# Mutating a nanobody against a Porphyromonas RloB family protein

The target was an RloB family protein from Porphyromonas, or possibly one domain of it: MKRTKSYSRKSAHKSSNLIIIFCEGEDTEPAYFKPFCKEDSRLKVKLYPPDKSHPNNSPRGLYLRAKRYKQENDLRNDDSIWLVFDSDYNDLEELKKVRQMAEEQKFHIAQSNPCFELWIYYHYASSVPKNAPTSQIGWKEYLDEQISGGWKAEACHQMVKTAIEHAESTFQADCDDIPTLYSTECYKLLEDILQLQDGWC

The starting nanobody, numbered sequentially rather than by an antibody scheme, was: EVQLVESGGGLVQAGGSLRLFCAASGFTFSKSVMAWLRQAPGKRREWVALITSDGTKAYADSVKDRFTISRDNAKNTVSLQMNSLKPEDTAIYFCARLGLDEGQLWGQGTQVTVSS

Structure prediction before any mutation:
Amino acid sequence: MKRTKSYSRKSAHKSSNLIIIFCEGEDTEPAYFKPFCKEDSRLKVKLYPPDKSHPNNSPRGLYLRAKRYKQENDLRNDDSIWLVFDSDYNDLEELKKVRQMAEEQKFHIAQSNPCFELWIYYHYASSVPKNAPTSQIGWKEYLDEQISGGWKAEACHQMVKTAIEHAESTFQADCDDIPTLYSTECYKLLEDILQLQDGWC
Amino acid sequence: EVQLVESGGGLVQAGGSLRLFCAASGFTFSKSVMAWLRQAPGKRREWVALITSDGTKAYADSVKDRFTISRDNAKNTVSLQMNSLKPEDTAIYFCARLGLDEGQLWGQGTQVTVSS
Repeated sequence: MKRTKSYSRKSAHKSSNLIIIFCEGEDTEPAYFKPFCKEDSRLKVKLYPPDKSHPNNSPRGLYLRAKRYKQENDLRNDDSIWLVFDSDYNDLEELKKVRQMAEEQKFHIAQSNPCFELWIYYHYASSVPKNAPTSQIGWKEYLDEQISGGWKAEACHQMVKTAIEHAESTFQADCDDIPTLYSTECYKLLEDILQLQDGWC
Repeated sequence: EVQLVESGGGLVQAGGSLRLFCAASGFTFSKSVMAWLRQAPGKRREWVALITSDGTKAYADSVKDRFTISRDNAKNTVSLQMNSLKPEDTAIYFCARLGLDEGQLWGQGTQVTVSS
């Protein structure tokens, strides 16, 4: 038995929360997040992949772009900025520095080790296989080969709650809060999105 | 041996219904992610529906609300209930196991023809 309490869940004036996402990739992340960017009365998701004006997609590049955005726009305390990037191809000391700087600005990080494709994988399975790839290239090839017809954003959109459970149950981080291999923080971002869109119960 | 065998295809008038079945053998069915795909003549194969080992379901936009995937782990079967069929649903329907950790597996397919 489900009961809606629209009066008890609405303030006197309802306003949309804003989640702003700066992401590393030009293809996979935009395709994945596109279904979440549609209009919703409670949440607006804005996605900023690399473009001609902002070609630097390193974690530091994403941080700097987000800092400028914050300086140039009025954001409320319940709005959030997320930096989405891979561990692969990045120096550990740089990742630590970017995380510290993001914390100071109250930005959130969704880092995936090794890469965002691991987060996509968790939509389909609860654990990595014994010989799982350790690189972004390996994960892209693995997904293409092992998921009949390739992964689809609309399928992932329907499986997000399952993916959150899979990624959270396997998540580990080191002493500097950097995700260890086969861990992804993307489940944290998607938890926030779902809670704001659906009124979690 | 490891195999998937589809059944339940046939000819049906538009607006009608069919139920497809897929019998699996030779692997641990209860831990597998299973899917239905289809291929119309001269067209690329497209996914239709999938069901995870824990029962989470997903559908292509073109069949959402008309088709229902289900699994029976005791009988090692996956099925596809197809309602409100349209001529555009005419295709060979394939049962598949995603190859996440055991390799991809496909059946031989079953023909579904929807007449106008």

All structures here were computed, and every effect on binding is a prediction, not a measurement.

## Step 1: L to V at position 98

The mutation of L to V at position 98, in the binder's CDR3, was predicted to be harmful. Valine is shorter and branches closer to the backbone, but neither design had a reliable placement on the target, so contacts could not explain the result. The starting design remained the running best.

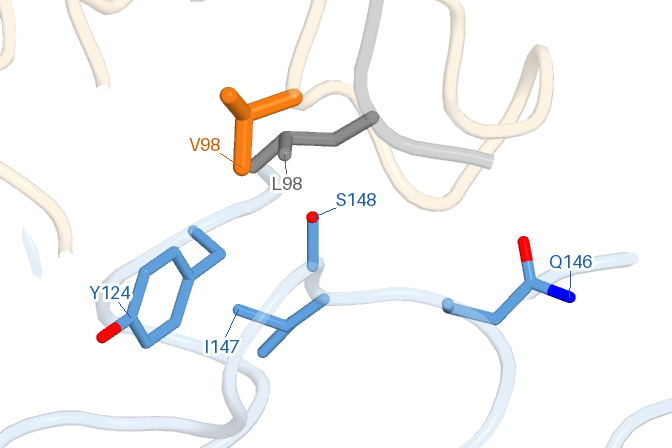
L to V at position 98, with the old side chain in gray, the new one in orange, and target Y124, Q146, I147 and S148 in blue. Each close-up shows one of several predicted models, with close polar atoms joined by dashes; only those that persist from model to model count as bonds in the text.

## Step 2: L to P at position 98

Changing L to P at position 98 was predicted to be deleterious. Proline restricts the backbone and removes its amide hydrogen, which may have disturbed the loop, though there was again no dependable model of the complex to consult. L98 stayed.

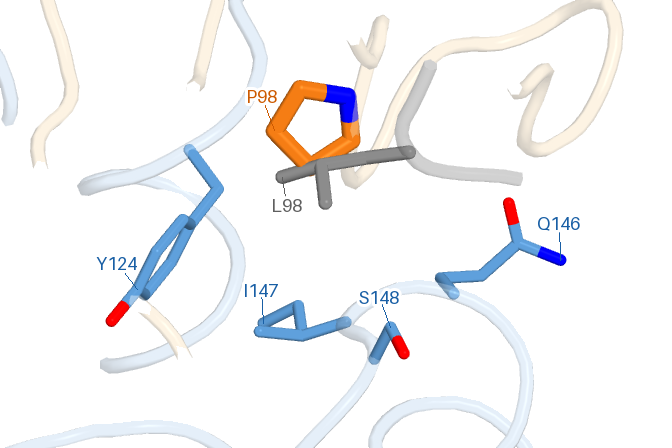
L to P at position 98, with target Y124, Q146, I147 and S148.

## Step 3: V to G at position 33

In CDR1, V to G at position 33 was predicted to destabilize the complex and was dropped. The mutation removed a small hydrophobic side chain, but with the binding geometry uncertain in both designs, no particular contact could be blamed.

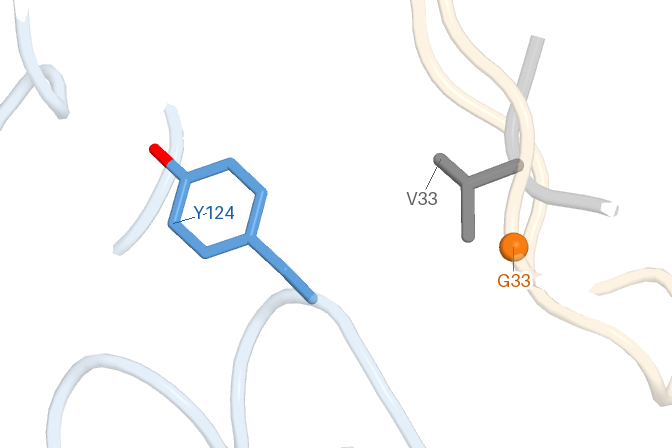
V to G at position 33, with target Y124.

## Step 4: G to L at position 103

G to L at position 103, in CDR3, was predicted to be harmful. Leucine adds bulk and allows less backbone freedom than glycine. Whether either mattered was unclear, since neither design docked convincingly, and the starting sequence stood.

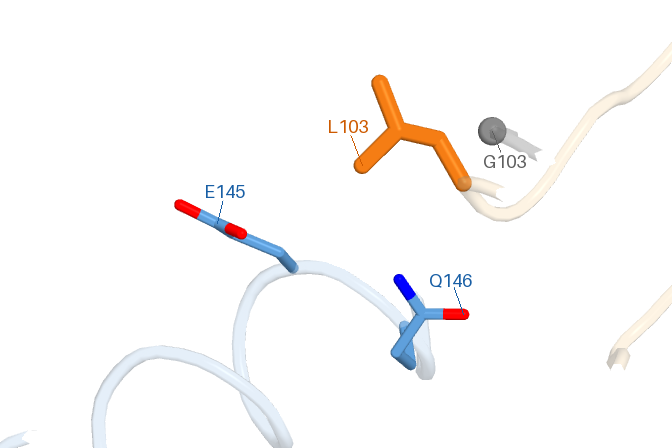
G to L at position 103, with target E145 and Q146.

## Step 5: D to E at position 54

With D to E at position 54, in CDR2, the modelled interface improved greatly. The binder now took up a well-defined position, in which E54 lay against target H166 and formed a hydrogen bond to it. Glutamate keeps the charge of aspartate and adds a methylene group, so the extra reach may have let the carboxylate meet the histidine ring. This variant became the running best.

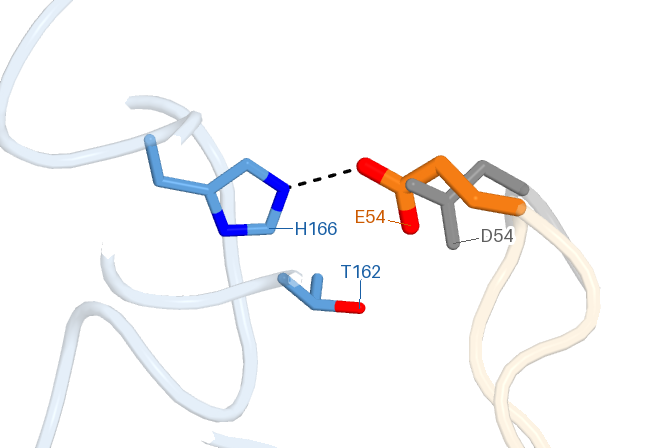
D to E at position 54, with target T162 and H166.

## Step 6: D to R at position 101

The CDR3 mutation D to R at position 101 was predicted to be strongly deleterious. D101 had only grazed target V128, P129, K130 and Y142, yet with arginine the binder could no longer be placed reliably. A long, positive side chain near target K130 may have brought repulsion or crowding, although such light contacts hardly explained the size of the loss. D101 was retained.

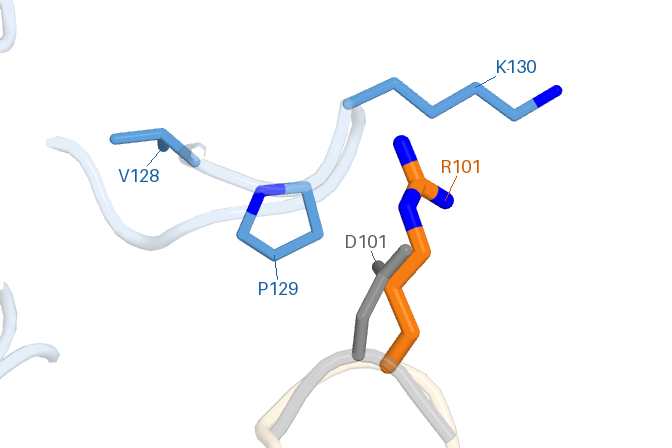
D to R at position 101, with target V128, P129 and K130.

## Step 7: L to E at position 98

L to E at position 98 was predicted to stabilize the complex. Leucine had rested against target Y124, I147 and S148. Glutamate gave up Y124 but still met I147 and S148, and it added hydrogen bonds to the backbone and side chain of S148.

Nearby, binder L100 gained contact with target I147, while binder Q104 lost its packing against S148 and its hydrogen bond to the backbone of target E145. The polar groups of this target loop apparently favored a partner that could both pack and accept hydrogen bonds. E98 joined E54 in the running best.

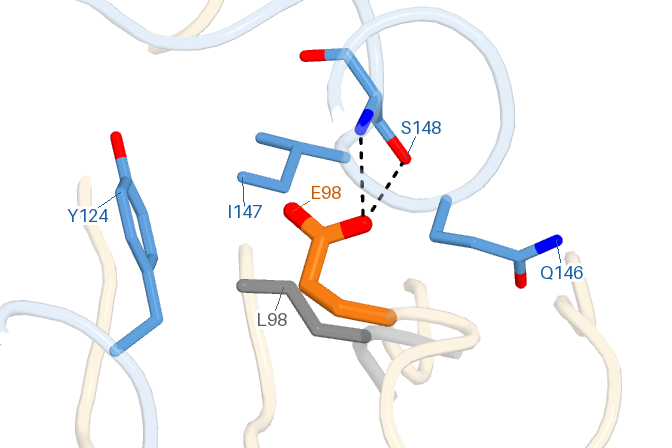
L to E at position 98, with target Y124, Q146, I147 and S148.

## Step 8: E to N at position 102

E to N at position 102, in CDR3, was predicted to be neutral. Both side chains merely brushed target Q146, which suggested that the interface depended little on the charge or length of this residue. The running best kept E102.

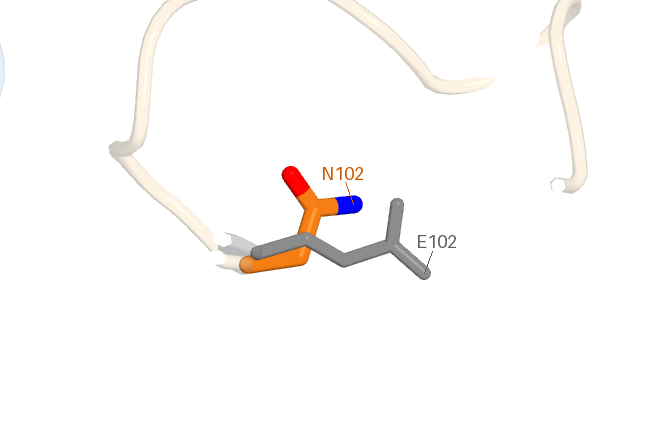
E to N at position 102, with no target residue near enough to be drawn.

## Step 9: A to G at position 58

After A to G at position 58, in CDR2, the modelled interface deteriorated sharply. Alanine had nestled against A155, Q158 and M159 on a helical stretch of the target, whereas glycine kept only a faint contact with Q158. The lost methyl group probably left a gap, and a more flexible backbone may have added to the cost. A58 stayed.

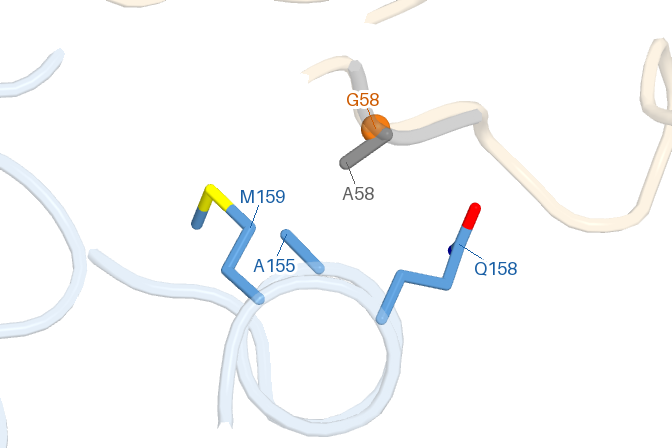
A to G at position 58, with target A155, Q158 and M159.

## Step 10: Q to E at position 104

Mutating Q to E at position 104, in CDR3, was predicted to be harmful. The glutamine's hydrogen bond to target S148 disappeared, and glutamate only skimmed S148 and E145. A carboxylate cannot donate a hydrogen bond as an amide can, and it may also have been repelled by target E145.

Elsewhere, binder D101 gained packing against target P129, but binder T56, A58 and L100 lost theirs against target T162, M159 and I147, respectively. The mutation was set aside.

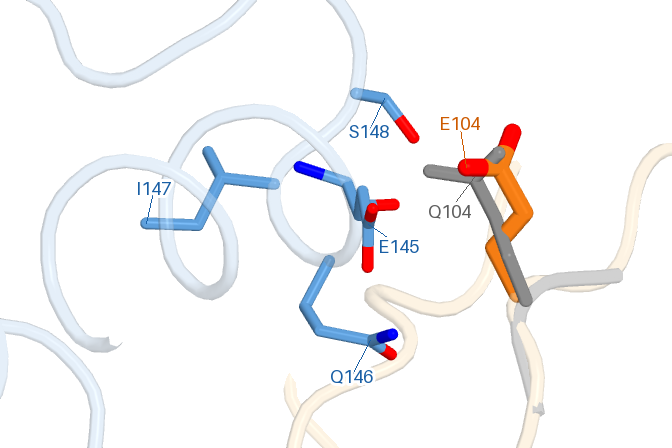
Q to E at position 104, with target E145, Q146, I147 and S148.

## Step 11: G to K at position 99

G to K at position 99, in CDR3, was predicted to destabilize the complex severely. The backbone of G99 had formed a hydrogen bond with the backbone of target Q146, while the lysine variant had no trustworthy binding geometry. Such a close approach of main chains may have left no room for a long side chain. G99 was kept.

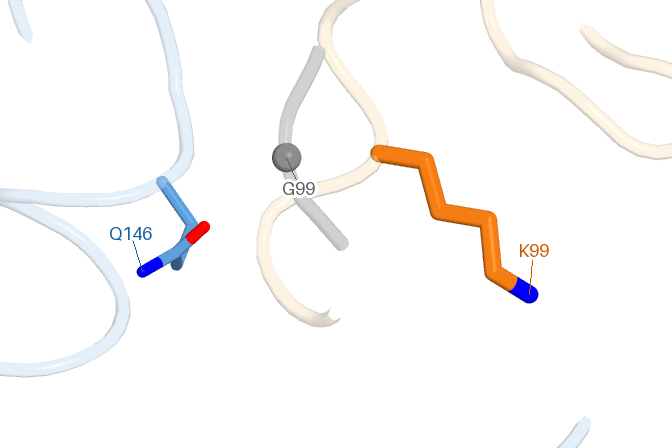
G to K at position 99, with the variant laid onto the earlier design's pose beside target Q146.

## Step 12: E to K at position 98

The charge reversal E to K at position 98 was predicted to be highly deleterious. Glutamate had packed against target I147 and S148 and hydrogen-bonded to the latter, but with lysine the binder lost its defined placement. Lysine's ammonium group cannot accept hydrogen bonds, which plausibly made it a poor partner for this loop. E98 remained.

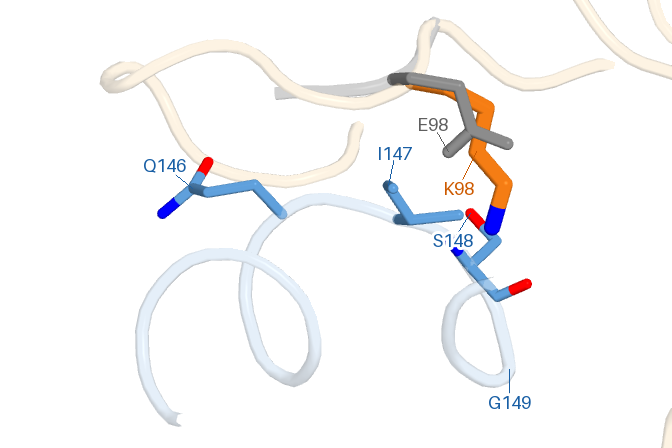
E to K at position 98, with the variant laid onto the earlier design's pose beside target Q146, I147, S148 and G149.

## Step 13: L to I at position 100

In CDR3, L to I at position 100 was predicted to be harmless. Both isomers sat against target Y121, Y124 and I147 and made a hydrogen bond from their backbone to target Y142. The backbone of binder G99 gained a hydrogen bond to Y142, while binder T56 lost its packing against target T162. This largely hydrophobic patch seemed to accept either branching pattern, and the running best kept L100.

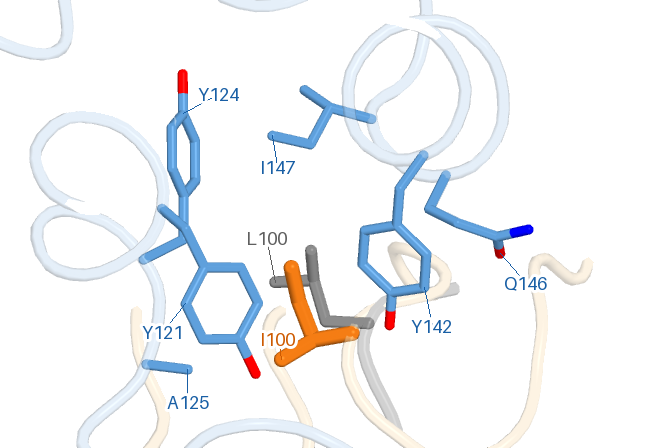
L to I at position 100, with target Y121, Y124, A125, Y142, Q146 and I147.

## Step 14: G to Q at position 99

With G to Q at position 99, the modelled interface deteriorated greatly. The backbone hydrogen bond to target Q146 was lost, and glutamine found no lasting contact in its place. Binder L100 gained contact with Q146, but binder T56 and A58 no longer packed against target T162 and M159, respectively. Together with the lysine result, this suggested that the site relied on glycine's small size or backbone freedom. G99 again stayed.

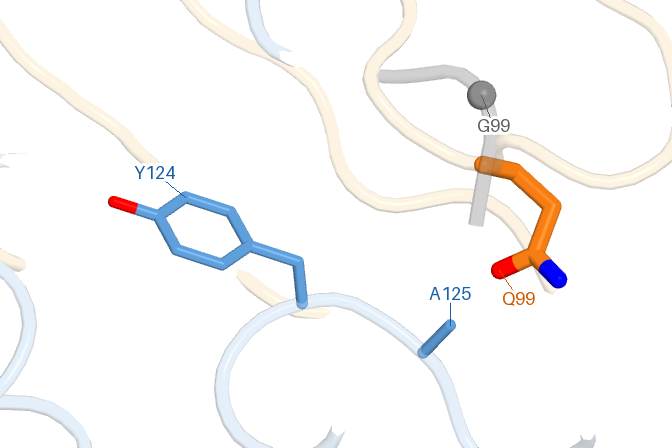
G to Q at position 99, with the old binder laid onto the new pose beside target Y124 and A125.

## Step 15: Y to F at position 59

Y to F at position 59, in CDR2, was predicted to be neutral. The residue hydrogen-bonded to target Q158 through its backbone both before and after, so the tyrosine hydroxyl appeared dispensable. The running best was unchanged.

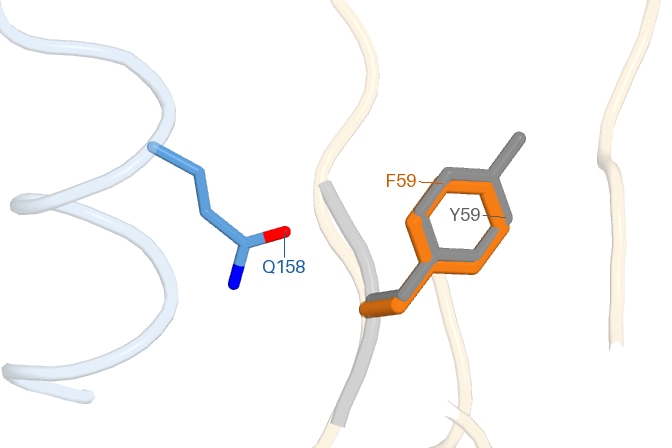
Y to F at position 59, with target Q158.

## Step 16: T to L at position 52

The CDR2 mutation T to L at position 52 was predicted to be beneficial. Threonine had made only glancing contact with target H123, Y124 and M159, whereas leucine settled against Y124, M159 and T162. The larger, nonpolar side chain probably filled space beside the aromatic ring and the methionine that threonine could not reach. L52 was carried into the running best.

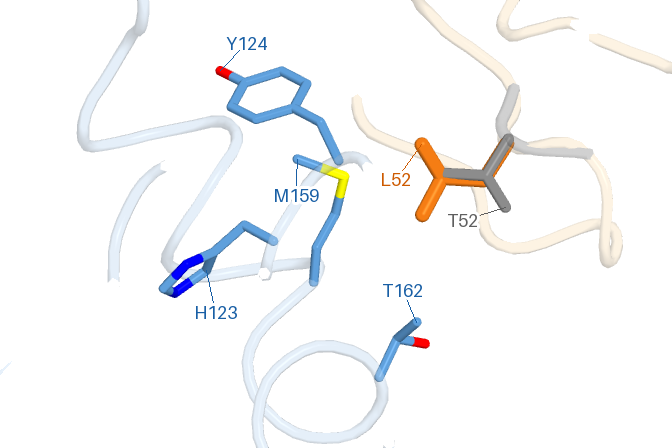
T to L at position 52, with target H123, Y124, M159 and T162.

## Step 17: Y to Q at position 59

Y to Q at position 59 left the predicted stability of the complex about the same. The hydrogen bond from the binder's backbone to target Q158 survived the loss of the whole aromatic ring. As with phenylalanine, the main chain seemed to be what mattered here, and Y59 was retained.

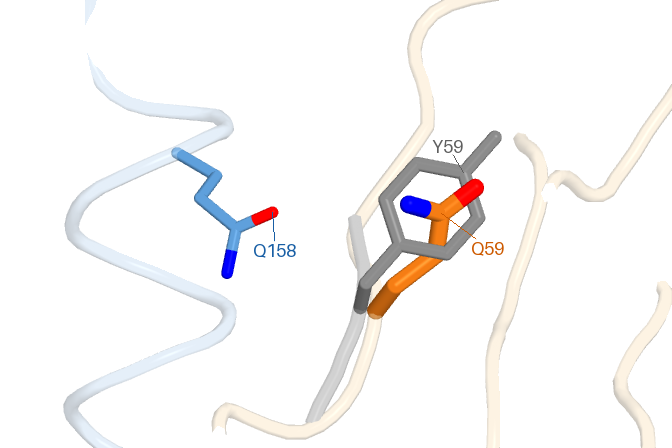
Y to Q at position 59, with target Q158.

## The resulting design

The best design overall combined T to L at position 52, D to E at position 54 and L to E at position 98. It was predicted to be far better than the start, with a confidently modelled interface.

Its sequence was: EVQLVESGGGLVQAGGSLRLFCAASGFTFSKSVMAWLRQAPGKRREWVALILSEGTKAYADSVKDRFTISRDNAKNTVSLQMNSLKPEDTAIYFCAREGLDEGQLWGQGTQVTVSS

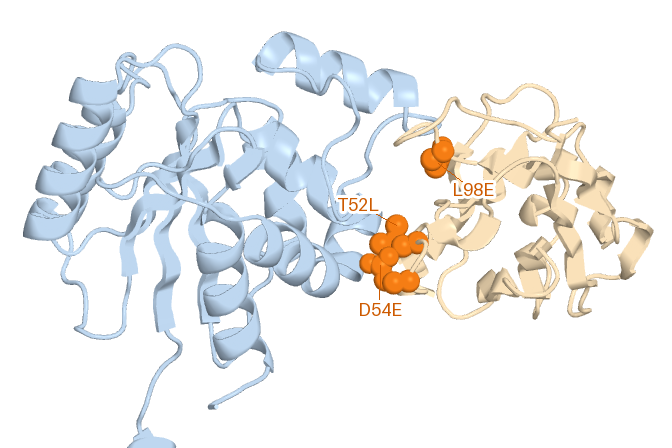
The whole final complex, with the target in pale blue, the binder in pale orange and the side chains that differ from the start as orange spheres.

## What this target wants from a binder

In CDR2, the predictions favored close packing against the target's helical surface: leucine at position 52 against Y124, M159 and T162, and alanine at position 58 against A155, Q158 and M159. They also favored glutamate at position 54, long enough to hydrogen-bond to target H166. Binder L50 and T56, along with framework residues L37, W47, D61 and W106, made further contacts but were never varied.

In CDR3, they favored hydrogen-bonding partners for target S148, namely glutamate at position 98 and glutamine at position 104. Glycine at position 99 suited the backbone pairing with target Q146, and either leucine or isoleucine at position 100 suited the patch formed by target Y121, Y124 and I147.

Binder positions 59 and 102 tolerated the substitutions tried. The predictions argued against long side chains at 99, positive charge at 98 or 101, a carboxylate at 104 and glycine at 58. Valine or proline at 98, glycine at 33 and leucine at 103 were also disfavored, although they were tried only in the starting design, where contacts offered no explanation.